# Reading a Designed Interface on a HutD Family Protein

One loop aspartate dominates this site: four side chains of the starting binder reach for it. The target is a HutD family protein from Enterobacterales, and the binder is a 65-residue helical minibinder. All structures and outcomes here are computed predictions, not measurements.

Target sequence: MMHLYQLHDLPVSRWRNGGGETREIVRFPGGEDAFGWRASIATIAASGPFSSFPGADRVITLLQGDGVELEFAGKPPHALRVNRPLRFAGEESVYARLSGAPSLDFNIMTARDRFNADVCVTDGAQRAESGVAWIIAGQWRTAGKRLTAGQGVWWLSNGEAIVPQSSDALMLFTRITARHHVCPDAARSNG

Starting binder sequence: DKEREAFEKIAAALFEKEGLDPDSKDEEKFAEFLDLLRAEFKRENPALYRELRKFLFALREKLAQ

In silico complex, binder last:
Amino acid sequence: MMHLYQLHDLPVSRWRNGGGETREIVRFPGGEDAFGWRASIATIAASGPFSSFPGADRVITLLQGDGVELEFAGKPPHALRVNRPLRFAGEESVYARLSGAPSLDFNIMTARDRFNADVCVTDGAQRAESGVAWIIAGQWRTAGKRLTAGQGVWWLSNGEAIVPQSSDALMLFTRITARHHVCPDAARSNG
Amino acid sequence: DKEREAFEKIAAALFEKEGLDPDSKDEEKFAEFLDLLRAEFKRENPALYRELRKFLFALREKLAQ
């Protein structure tokens, strides 16, 4: 089932340090603190550290704003660019340096041993068994419903096609896939 | 005018070659055709790709009336 959402209807969680807000879109499994995968939109309003998420892989995509630079311990800093996904490990020590207006950022987190996320910005039709999409521009259609900028859709299984309806259509699309067993002999033993 | 006519001829030839009807109201087939055009033109000739994409959406909208 395709679940529509829009930014302004998402519940807001304010950060303890006052430097931003997080709006959760979806987590799987639902209703638990631990997750296999999670999607959210964050506002970064001040420079500050990111929380650590051991065992998670992350993808952050700047949706709005400029002057956001991520400082990784022991690595060169990385300036975020609008609509360009950046992947990093949840264990990374990351400091966000903001030199401009508050940013709007799309975040995907996966439990590394259970799920993978492929995140792209595209103007073409997409379909995935499980995932989440955010509409950047133009008109889109899925499951008989219309979507435009500031709206999105998430689904846990049996995803329907999300198709462009205008020449300027653009979306951020996340495909979630389950990872294979790492021990084939254990799988045969369970047969 | 001449450039647009060339785009229209190229699009028609692609539609016939791929066996997809650009006038079809079938959303999945139209999306598949857009994907083929994107794969063919977007990297190598992004200006042509944008014009062809605009043409296809305008054509579809015209035929939906």

The aspartate is the target's Asp123. In the starting model, binder residues Arg38 and Lys42 on helix 2 and Arg53 on helix 3 form salt bridges with it, while Tyr49 on helix 3 packs against it and hydrogen-bonds to it. Arg53 also packs on the target's Ser167 and hydrogen-bonds to the backbone of Asp123 and Ser167.

Two other areas complete the interface. Binder Phe57, on helix 3, covers the target loop Pro164, Gln165, Ser166 and Ser167. On helix 2, binder Glu27 pairs with the target's Arg141, and Ala31 packs on Val163.

Each variant below is compared with the working design, the best predicted binder so far. Because mutations arrive in groups, an outcome belongs to the group unless something separates its members.

## 1. Ala11Thr/Ala31Val/Phe33Met

This variant far outperforms the starting design in silico and becomes the working design. Position 31 still packs on the target's Val163, now with valine's larger nonpolar side chain, which plausibly suits a nonpolar neighbor. Positions 11 and 33 touch nothing steadily before or after. Glu27 gains a hydrogen bond to the target's Gln165. The shares of the three mutations remain unknown.

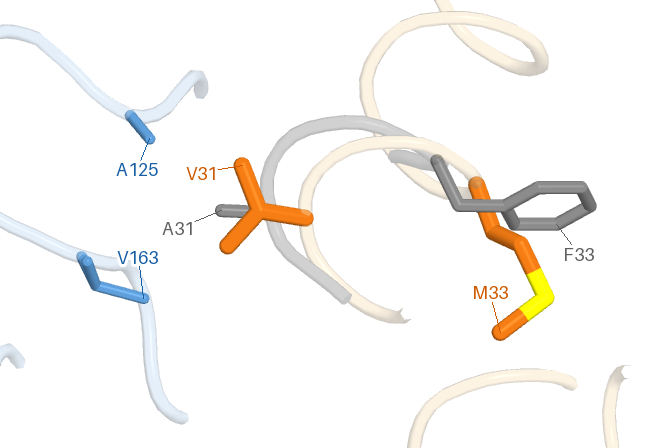
Binder mutations Ala31Val and Phe33Met near target residues Ala125 and Val163, with old side chains gray, new ones orange and the target blue. These views use one predicted model apiece and draw its polar contacts as dashes; the text follows the consensus of the predictions, so the two can differ.

## 2. Glu18His/Glu32Lys/Leu36Val

Measured against the updated working design, this variant is a better predicted binder, and its mutations are carried forward. None of the three positions, one on helix 1 and two on helix 2, has a steady target contact before or after. The contacts therefore don't explain the gain.

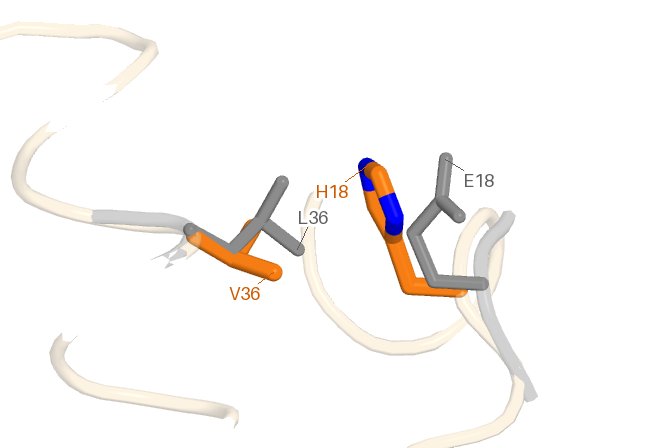
Binder mutations Glu18His and Leu36Val, with no target residue close enough to be drawn.

## 3. Phe7Tyr/Pro22Leu/Lys62Glu

In silico, this variant performs about the same as the working design, which stays unchanged. The mutations fall on helix 1, a loop and helix 3, all without steady target contacts. The unchanged interface fits the flat result, though opposing small effects could also cancel.

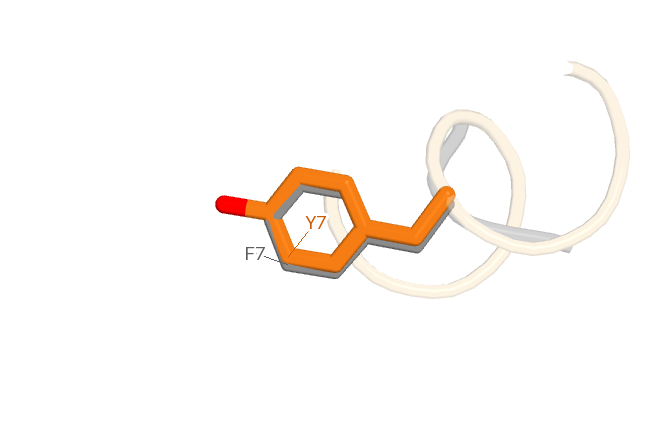
Binder mutation Phe7Tyr, with no target residue close enough to be drawn.

## 4. Leu34Val/Arg53Leu/Arg60Tyr

The variant is expected to be a far weaker binder, so the working design is kept. Before the change, Arg53 joins Asp123 and Ser167 through charge, hydrogen bonds and packing, while Leu34 and Arg60 only graze the Pro164–Gln165 loop. Afterward, the model finds no dependable placement for the binder. Leucine cannot replace arginine's charge beside Asp123, a likely contributor, but the other two mutations may matter too.

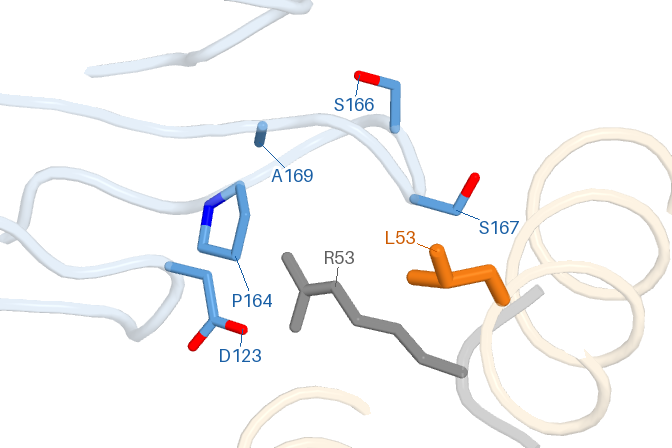
Binder mutation Arg53Leu laid onto the working design's pose, near target residues Asp123, Pro164, Ser166, Ser167 and Ala169.

## 5. Leu20His/Arg43Glu/Ala47Glu

This variant underperforms the working design in silico and is set aside. Position 20 lies in a loop, 43 on helix 2 and 47 on helix 3; none steadily contacts the target in either version. The contacts leave the loss unexplained, a reminder that residues outside the interface can still affect a prediction.

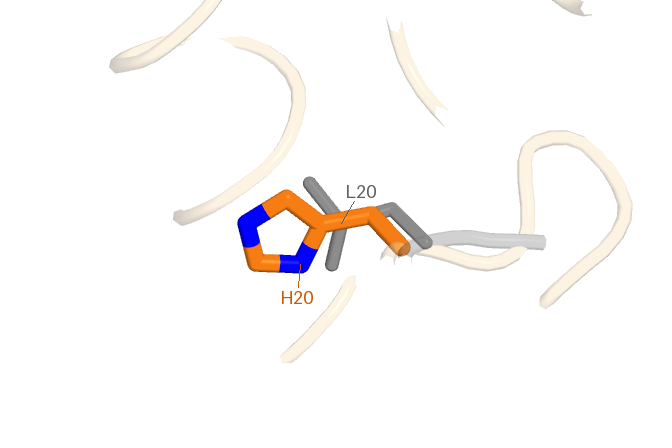
Binder mutation Leu20His, with no target residue close enough to be drawn.

## 6. Leu34Gln/Arg38Glu/Arg60Gln

A far poorer predicted binder results, and the working design stands. Arg38 starts with a salt bridge to the target's Asp123; glutamate would bring a negative charge toward another negative charge, which probably hurts. Leu34 and Arg60 begin with only marginal loop contacts. Since the variant has no reliably predicted docking, its new contacts cannot be read, nor can the blame be divided.

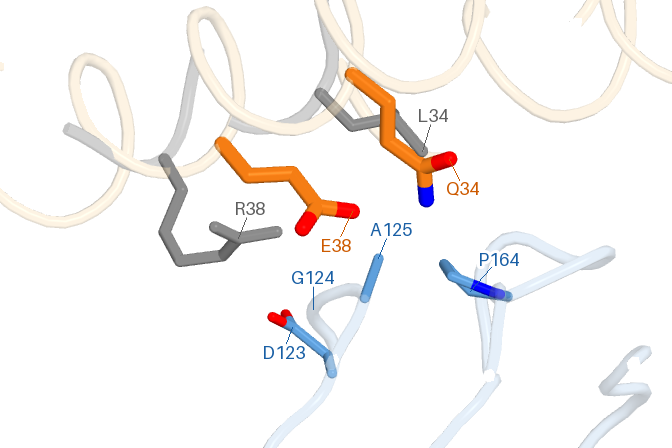
Binder mutations Arg38Glu and Leu34Gln laid onto the working design's pose, near target residues Asp123, Gly124, Ala125 and Pro164.

## 7. Lys42Glu/Lys54Tyr/Arg60Asn

Predicted binding is far weaker, and these mutations are not adopted. Lys42 gives up its salt bridge to Asp123 for a glutamate of like charge nearby, a plausible source of repulsion. Tyr54 still packs on the target's Ser167, as Lys54 does, whereas Asn60 loses Arg60's slight loop contact. The binder also shifts, and Val31 no longer packs on Val163.

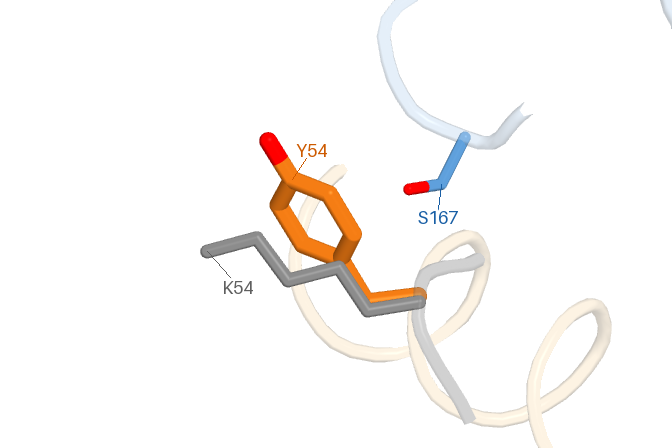
Binder mutation Lys54Tyr beside target residue Ser167.

## 8. Glu27Asp/Lys42Leu/Phe57Trp

The working design remains in place, because this variant is a far poorer predicted binder. Trp57 packs on the same four loop residues as Phe57, so lost contact there is not the explanation. Asp27 reaches neither Arg141 nor Gln165, both partners of Glu27, and Leu42 lacks the charge for Lys42's salt bridge to Asp123. Those polar losses probably contribute, in proportions the group cannot reveal.

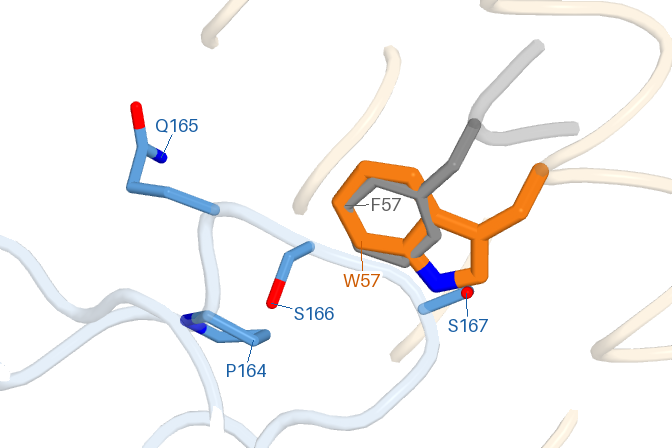
Binder mutation Phe57Trp near target residues Pro164, Gln165, Ser166 and Ser167.

## 9. Arg38Tyr/Lys54Arg/Arg60Phe

This variant is expected to be a weaker binder than the working design, which is retained. Tyr38 only brushes Asp123, without the positive charge that let Arg38 form a salt bridge. Arg54 has a looser contact with Ser167 than Lys54, and Phe60 has no steady contact. Val31's packing on Val163 and Lys42's salt bridge to Asp123 disappear as well. Weaker charge pairing at Asp123 is a reasonable partial explanation.

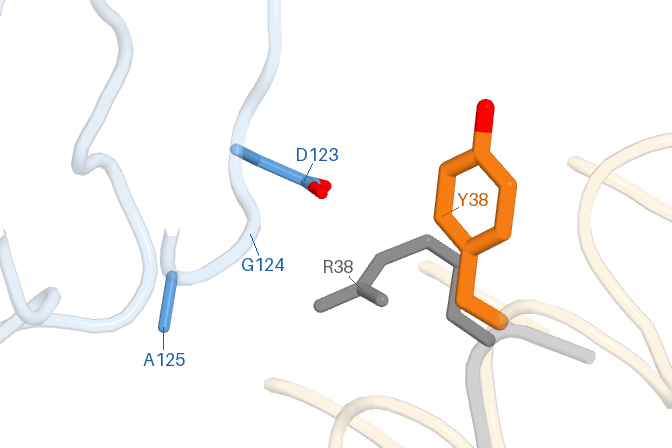
Binder mutation Arg38Tyr near target residues Asp123, Gly124 and Ala125.

## 10. Glu27Ala/Asp35Gln/Arg43Pro

Here too the variant underperforms in silico, and the working design continues. Alanine at position 27 has neither the charge nor the polarity to keep Glu27's links to the target's Arg141 and Gln165, which may account for part of the loss. Gln35 gains only a marginal contact with Ala125. Position 43 has no steady contact either way, but proline within helix 2 is a further possible influence.

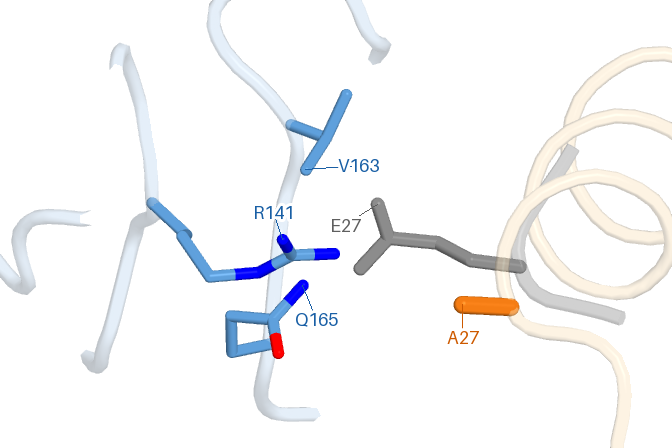
Binder mutation Glu27Ala near target residues Arg141, Val163 and Gln165.

## 11. Leu34Ile/Lys54Arg/Arg60Tyr

Far weaker predicted binding keeps this variant from replacing the working design. Leu34 and Arg60 originally make slight loop contacts, and Lys54 packs on Ser167. The changes look modest at positions 34 and 54, where nonpolar character and positive charge are respectively kept, yet the model has no settled pose for the variant. The contacts do not show which mutation is responsible.

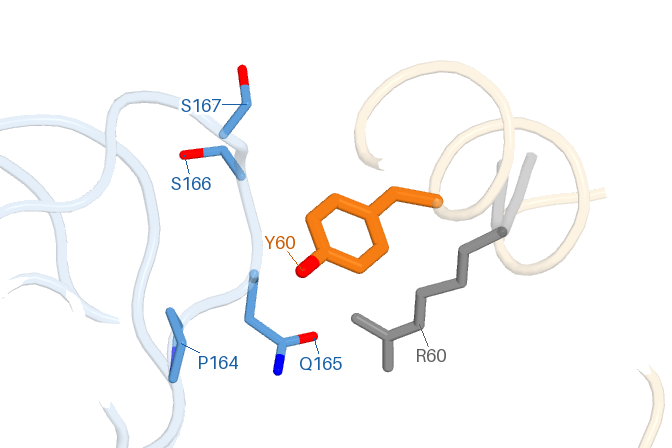
Binder mutation Arg60Tyr laid onto the working design's pose, near target residues Pro164, Gln165, Ser166 and Ser167.

## 12. Glu27Ala/Arg38Asn/Arg60Leu

The prediction is a far weaker binder, leaving the working design as it was. Glu27's salt bridge to Arg141 and Arg38's to Asp123 both depend on charges that alanine and asparagine lack. Losing both could plausibly loosen helix 2's hold. Arg60's slight loop contact is also at stake, and the variant's docking is too uncertain to separate the effects.

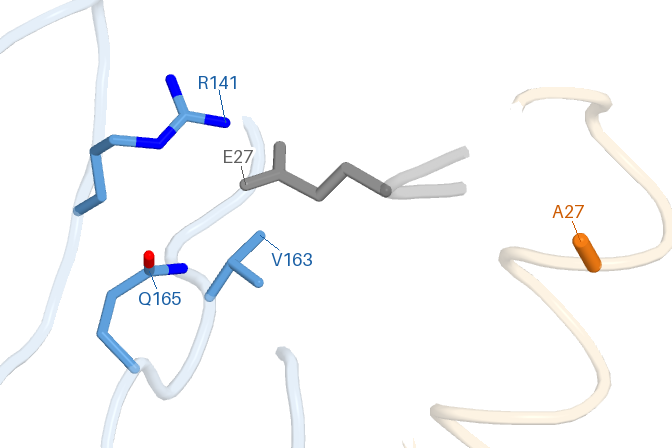
Binder mutation Glu27Ala laid onto the working design's pose, near target residues Arg141, Val163 and Gln165.

## 13. Glu27Asn/Lys54Arg/Phe57Gly

In silico, this variant falls far below the working design and is not carried forward. Phe57 covers Pro164 through Ser167 before the change; glycine has no side chain with which to do so, a likely part of the problem. Asn27 also lacks the charge that pairs with Arg141, and Lys54's packing on Ser167 is put at risk. No trustworthy new pose shows what survives.

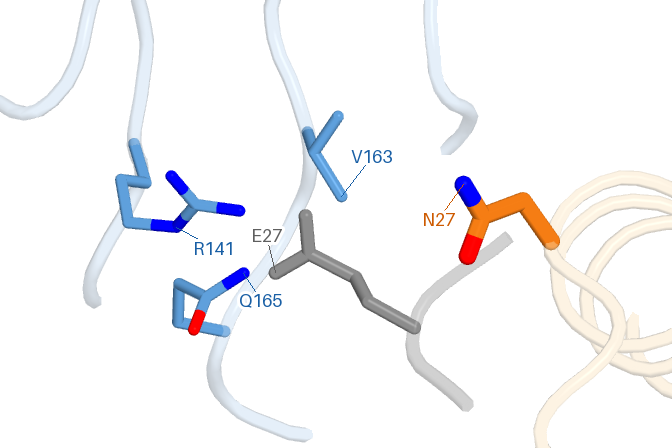
Binder mutation Glu27Asn laid onto the working design's pose, near target residues Arg141, Val163 and Gln165.

## 14. Glu27Val/Phe57Tyr/Arg60Glu

This is a far poorer predicted binder, and the working design holds. Tyrosine keeps an aromatic ring at position 57, so loss of aromaticity cannot be the cause. Valine, however, cannot supply Glu27's negative charge to Arg141, which may contribute. Arg60Glu reverses a charge at the edge of the loop contact. With the docking unresolved, the three effects stay entangled.

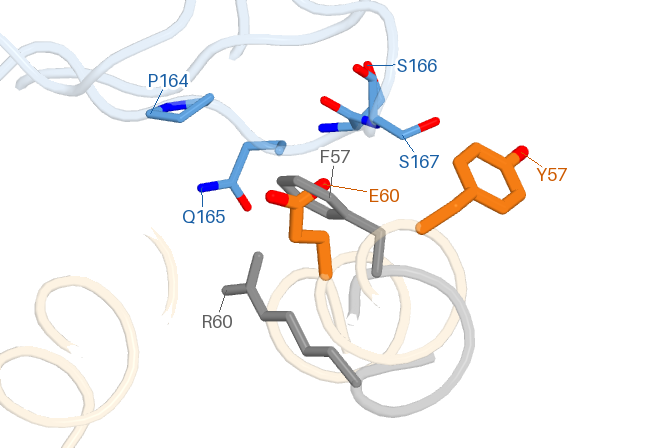
Binder mutations Phe57Tyr and Arg60Glu laid onto the working design's pose, near target residues Pro164, Gln165, Ser166 and Ser167.

## 15. Glu27Asn/Val31Pro/Arg53Gln

The working design far outperforms this variant in silico and is kept. All three positions carry contacts beforehand: Glu27 with Arg141 and Gln165, Val31 with Val163, and Arg53 with Asp123 and Ser167. Glutamine is polar but uncharged, so it cannot restore Arg53's salt bridge, one probable weakness. The binder has no consistent modelled placement, and proline in helix 2 may add to the trouble.

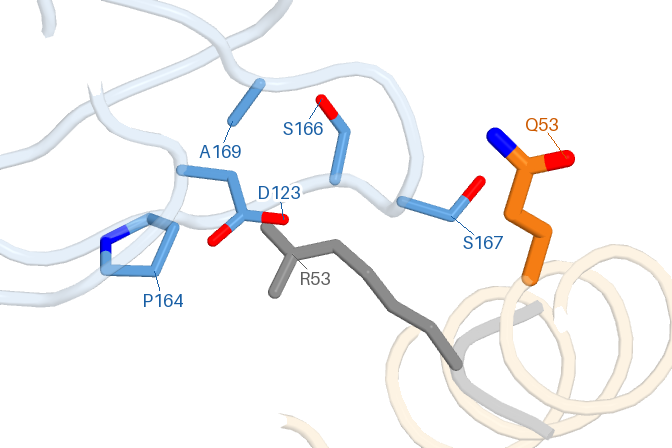
Binder mutation Arg53Gln laid onto the working design's pose, near target residues Asp123, Pro164, Ser166, Ser167 and Ala169.

## 16. Arg53Glu/Lys54Glu/Arg60Ile

Much weaker binding is predicted, so nothing is adopted. Arg53 and Lys54 are positive residues on helix 3, the first paired with Asp123 and the second packed on Ser167. Two glutamates would place negative charge near Asp123, and repulsion is a plausible reason for the failure to dock reliably. The loss of Arg60's slight loop contact cannot be judged separately.

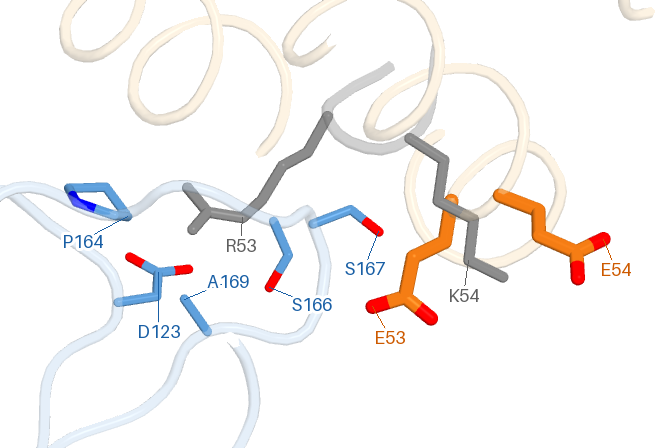
Binder mutations Arg53Glu and Lys54Glu laid onto the working design's pose, near target residues Asp123, Pro164, Ser166, Ser167 and Ala169.

## 17. Arg38Asn/Phe57Asn/Arg60Leu

This variant is expected to bind far less strongly than the working design, which is unchanged. Asparagine removes Arg38's charge opposite Asp123 and replaces Phe57's large nonpolar ring with a small polar group. Losing that ring's cover over Pro164 through Ser167 probably matters, but the model offers no firm pose to test it, and Arg60Leu changes at the same time.

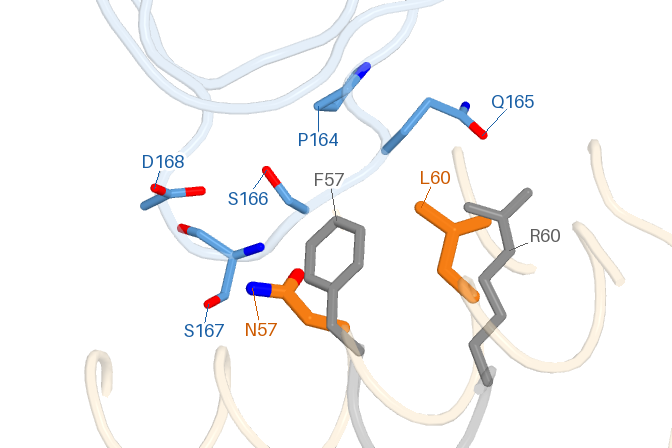
Binder mutations Phe57Asn and Arg60Leu laid onto the working design's pose, near target residues Pro164, Gln165, Ser166, Ser167 and Asp168.

## 18. Glu27Asp/Val31Leu/Leu34Phe

Despite some added packing, the variant is a far poorer predicted binder and is not adopted. Leu31 packs on both Val163 and Pro164, where Val31 reaches only Val163. Asp27, with a shorter side chain than glutamate, barely meets Arg141 and loses Gln165, a plausible cost. Phe34 also gives up Leu34's faint contact with Pro164.

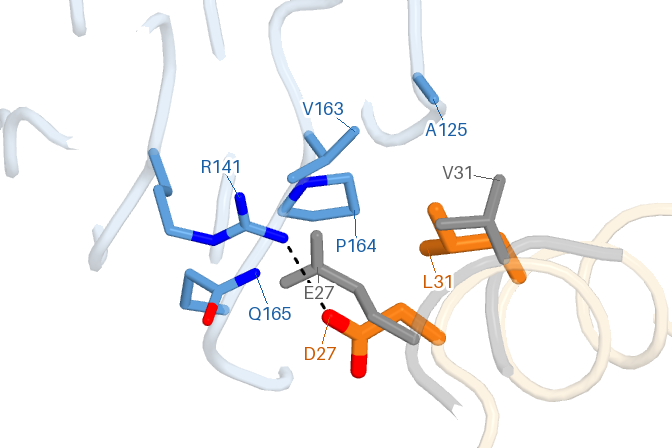
Binder mutations Val31Leu and Glu27Asp near target residues Ala125, Arg141, Val163, Pro164 and Gln165.

## The final design

The best predicted binder is the working design established by Glu18His/Glu32Lys/Leu36Val on top of Ala11Thr/Ala31Val/Phe33Met. It far outperforms the starting design in silico, with a confidently modelled interface.

Final binder sequence: DKEREAFEKITAALFEKHGLDPDSKDEEKFVKMLDVLRAEFKRENPALYRELRKFLFALREKLAQ

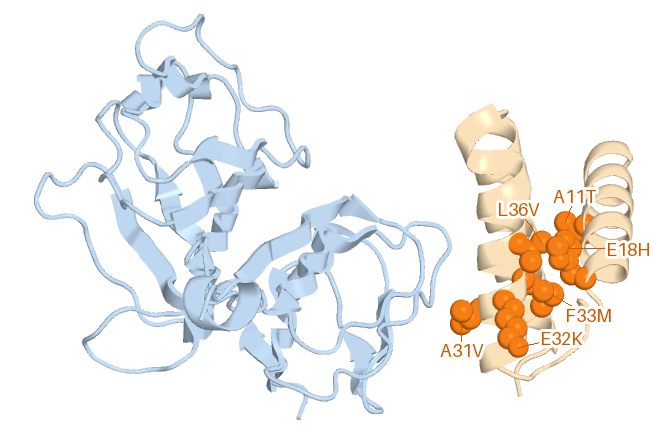
The whole final complex, with the target pale blue, the binder pale orange and side chains that differ from the start shown as orange spheres.

## What this target wants from a binder

The predictions favor positive charge around the target's Asp123: arginine at binder positions 38 and 53, and lysine at 42. Every replacement tried at these positions belongs to a weaker predicted binder, whether neutral or negative, although never as a lone mutation. Tyr49 also contacts Asp123, but no variant tests it.

At position 27, glutamate is favored for pairing with Arg141 and Gln165. Aspartate keeps the charge but not the full contacts, and alanine, asparagine and valine also appear only in losing groups. Next to it, valine at 31 suits Val163; leucine adds contact without rescuing its group, and proline is best avoided.

The loop from Pro164 to Ser167 favors phenylalanine at position 57. Tryptophan can maintain the packing, yet no replacement there comes with a predicted gain. Lysine at 54 is the safest choice beside Ser167, and arginine at 60 and leucine at 34 are worth keeping, with less certainty because their contacts are slight.

Above all, the predictions advise against placing negative charge near Asp123 or trading established polar pairs for extra packing. Positions away from the interface deserve testing too: some changes there accompany gains, others losses, and contacts alone do not say why.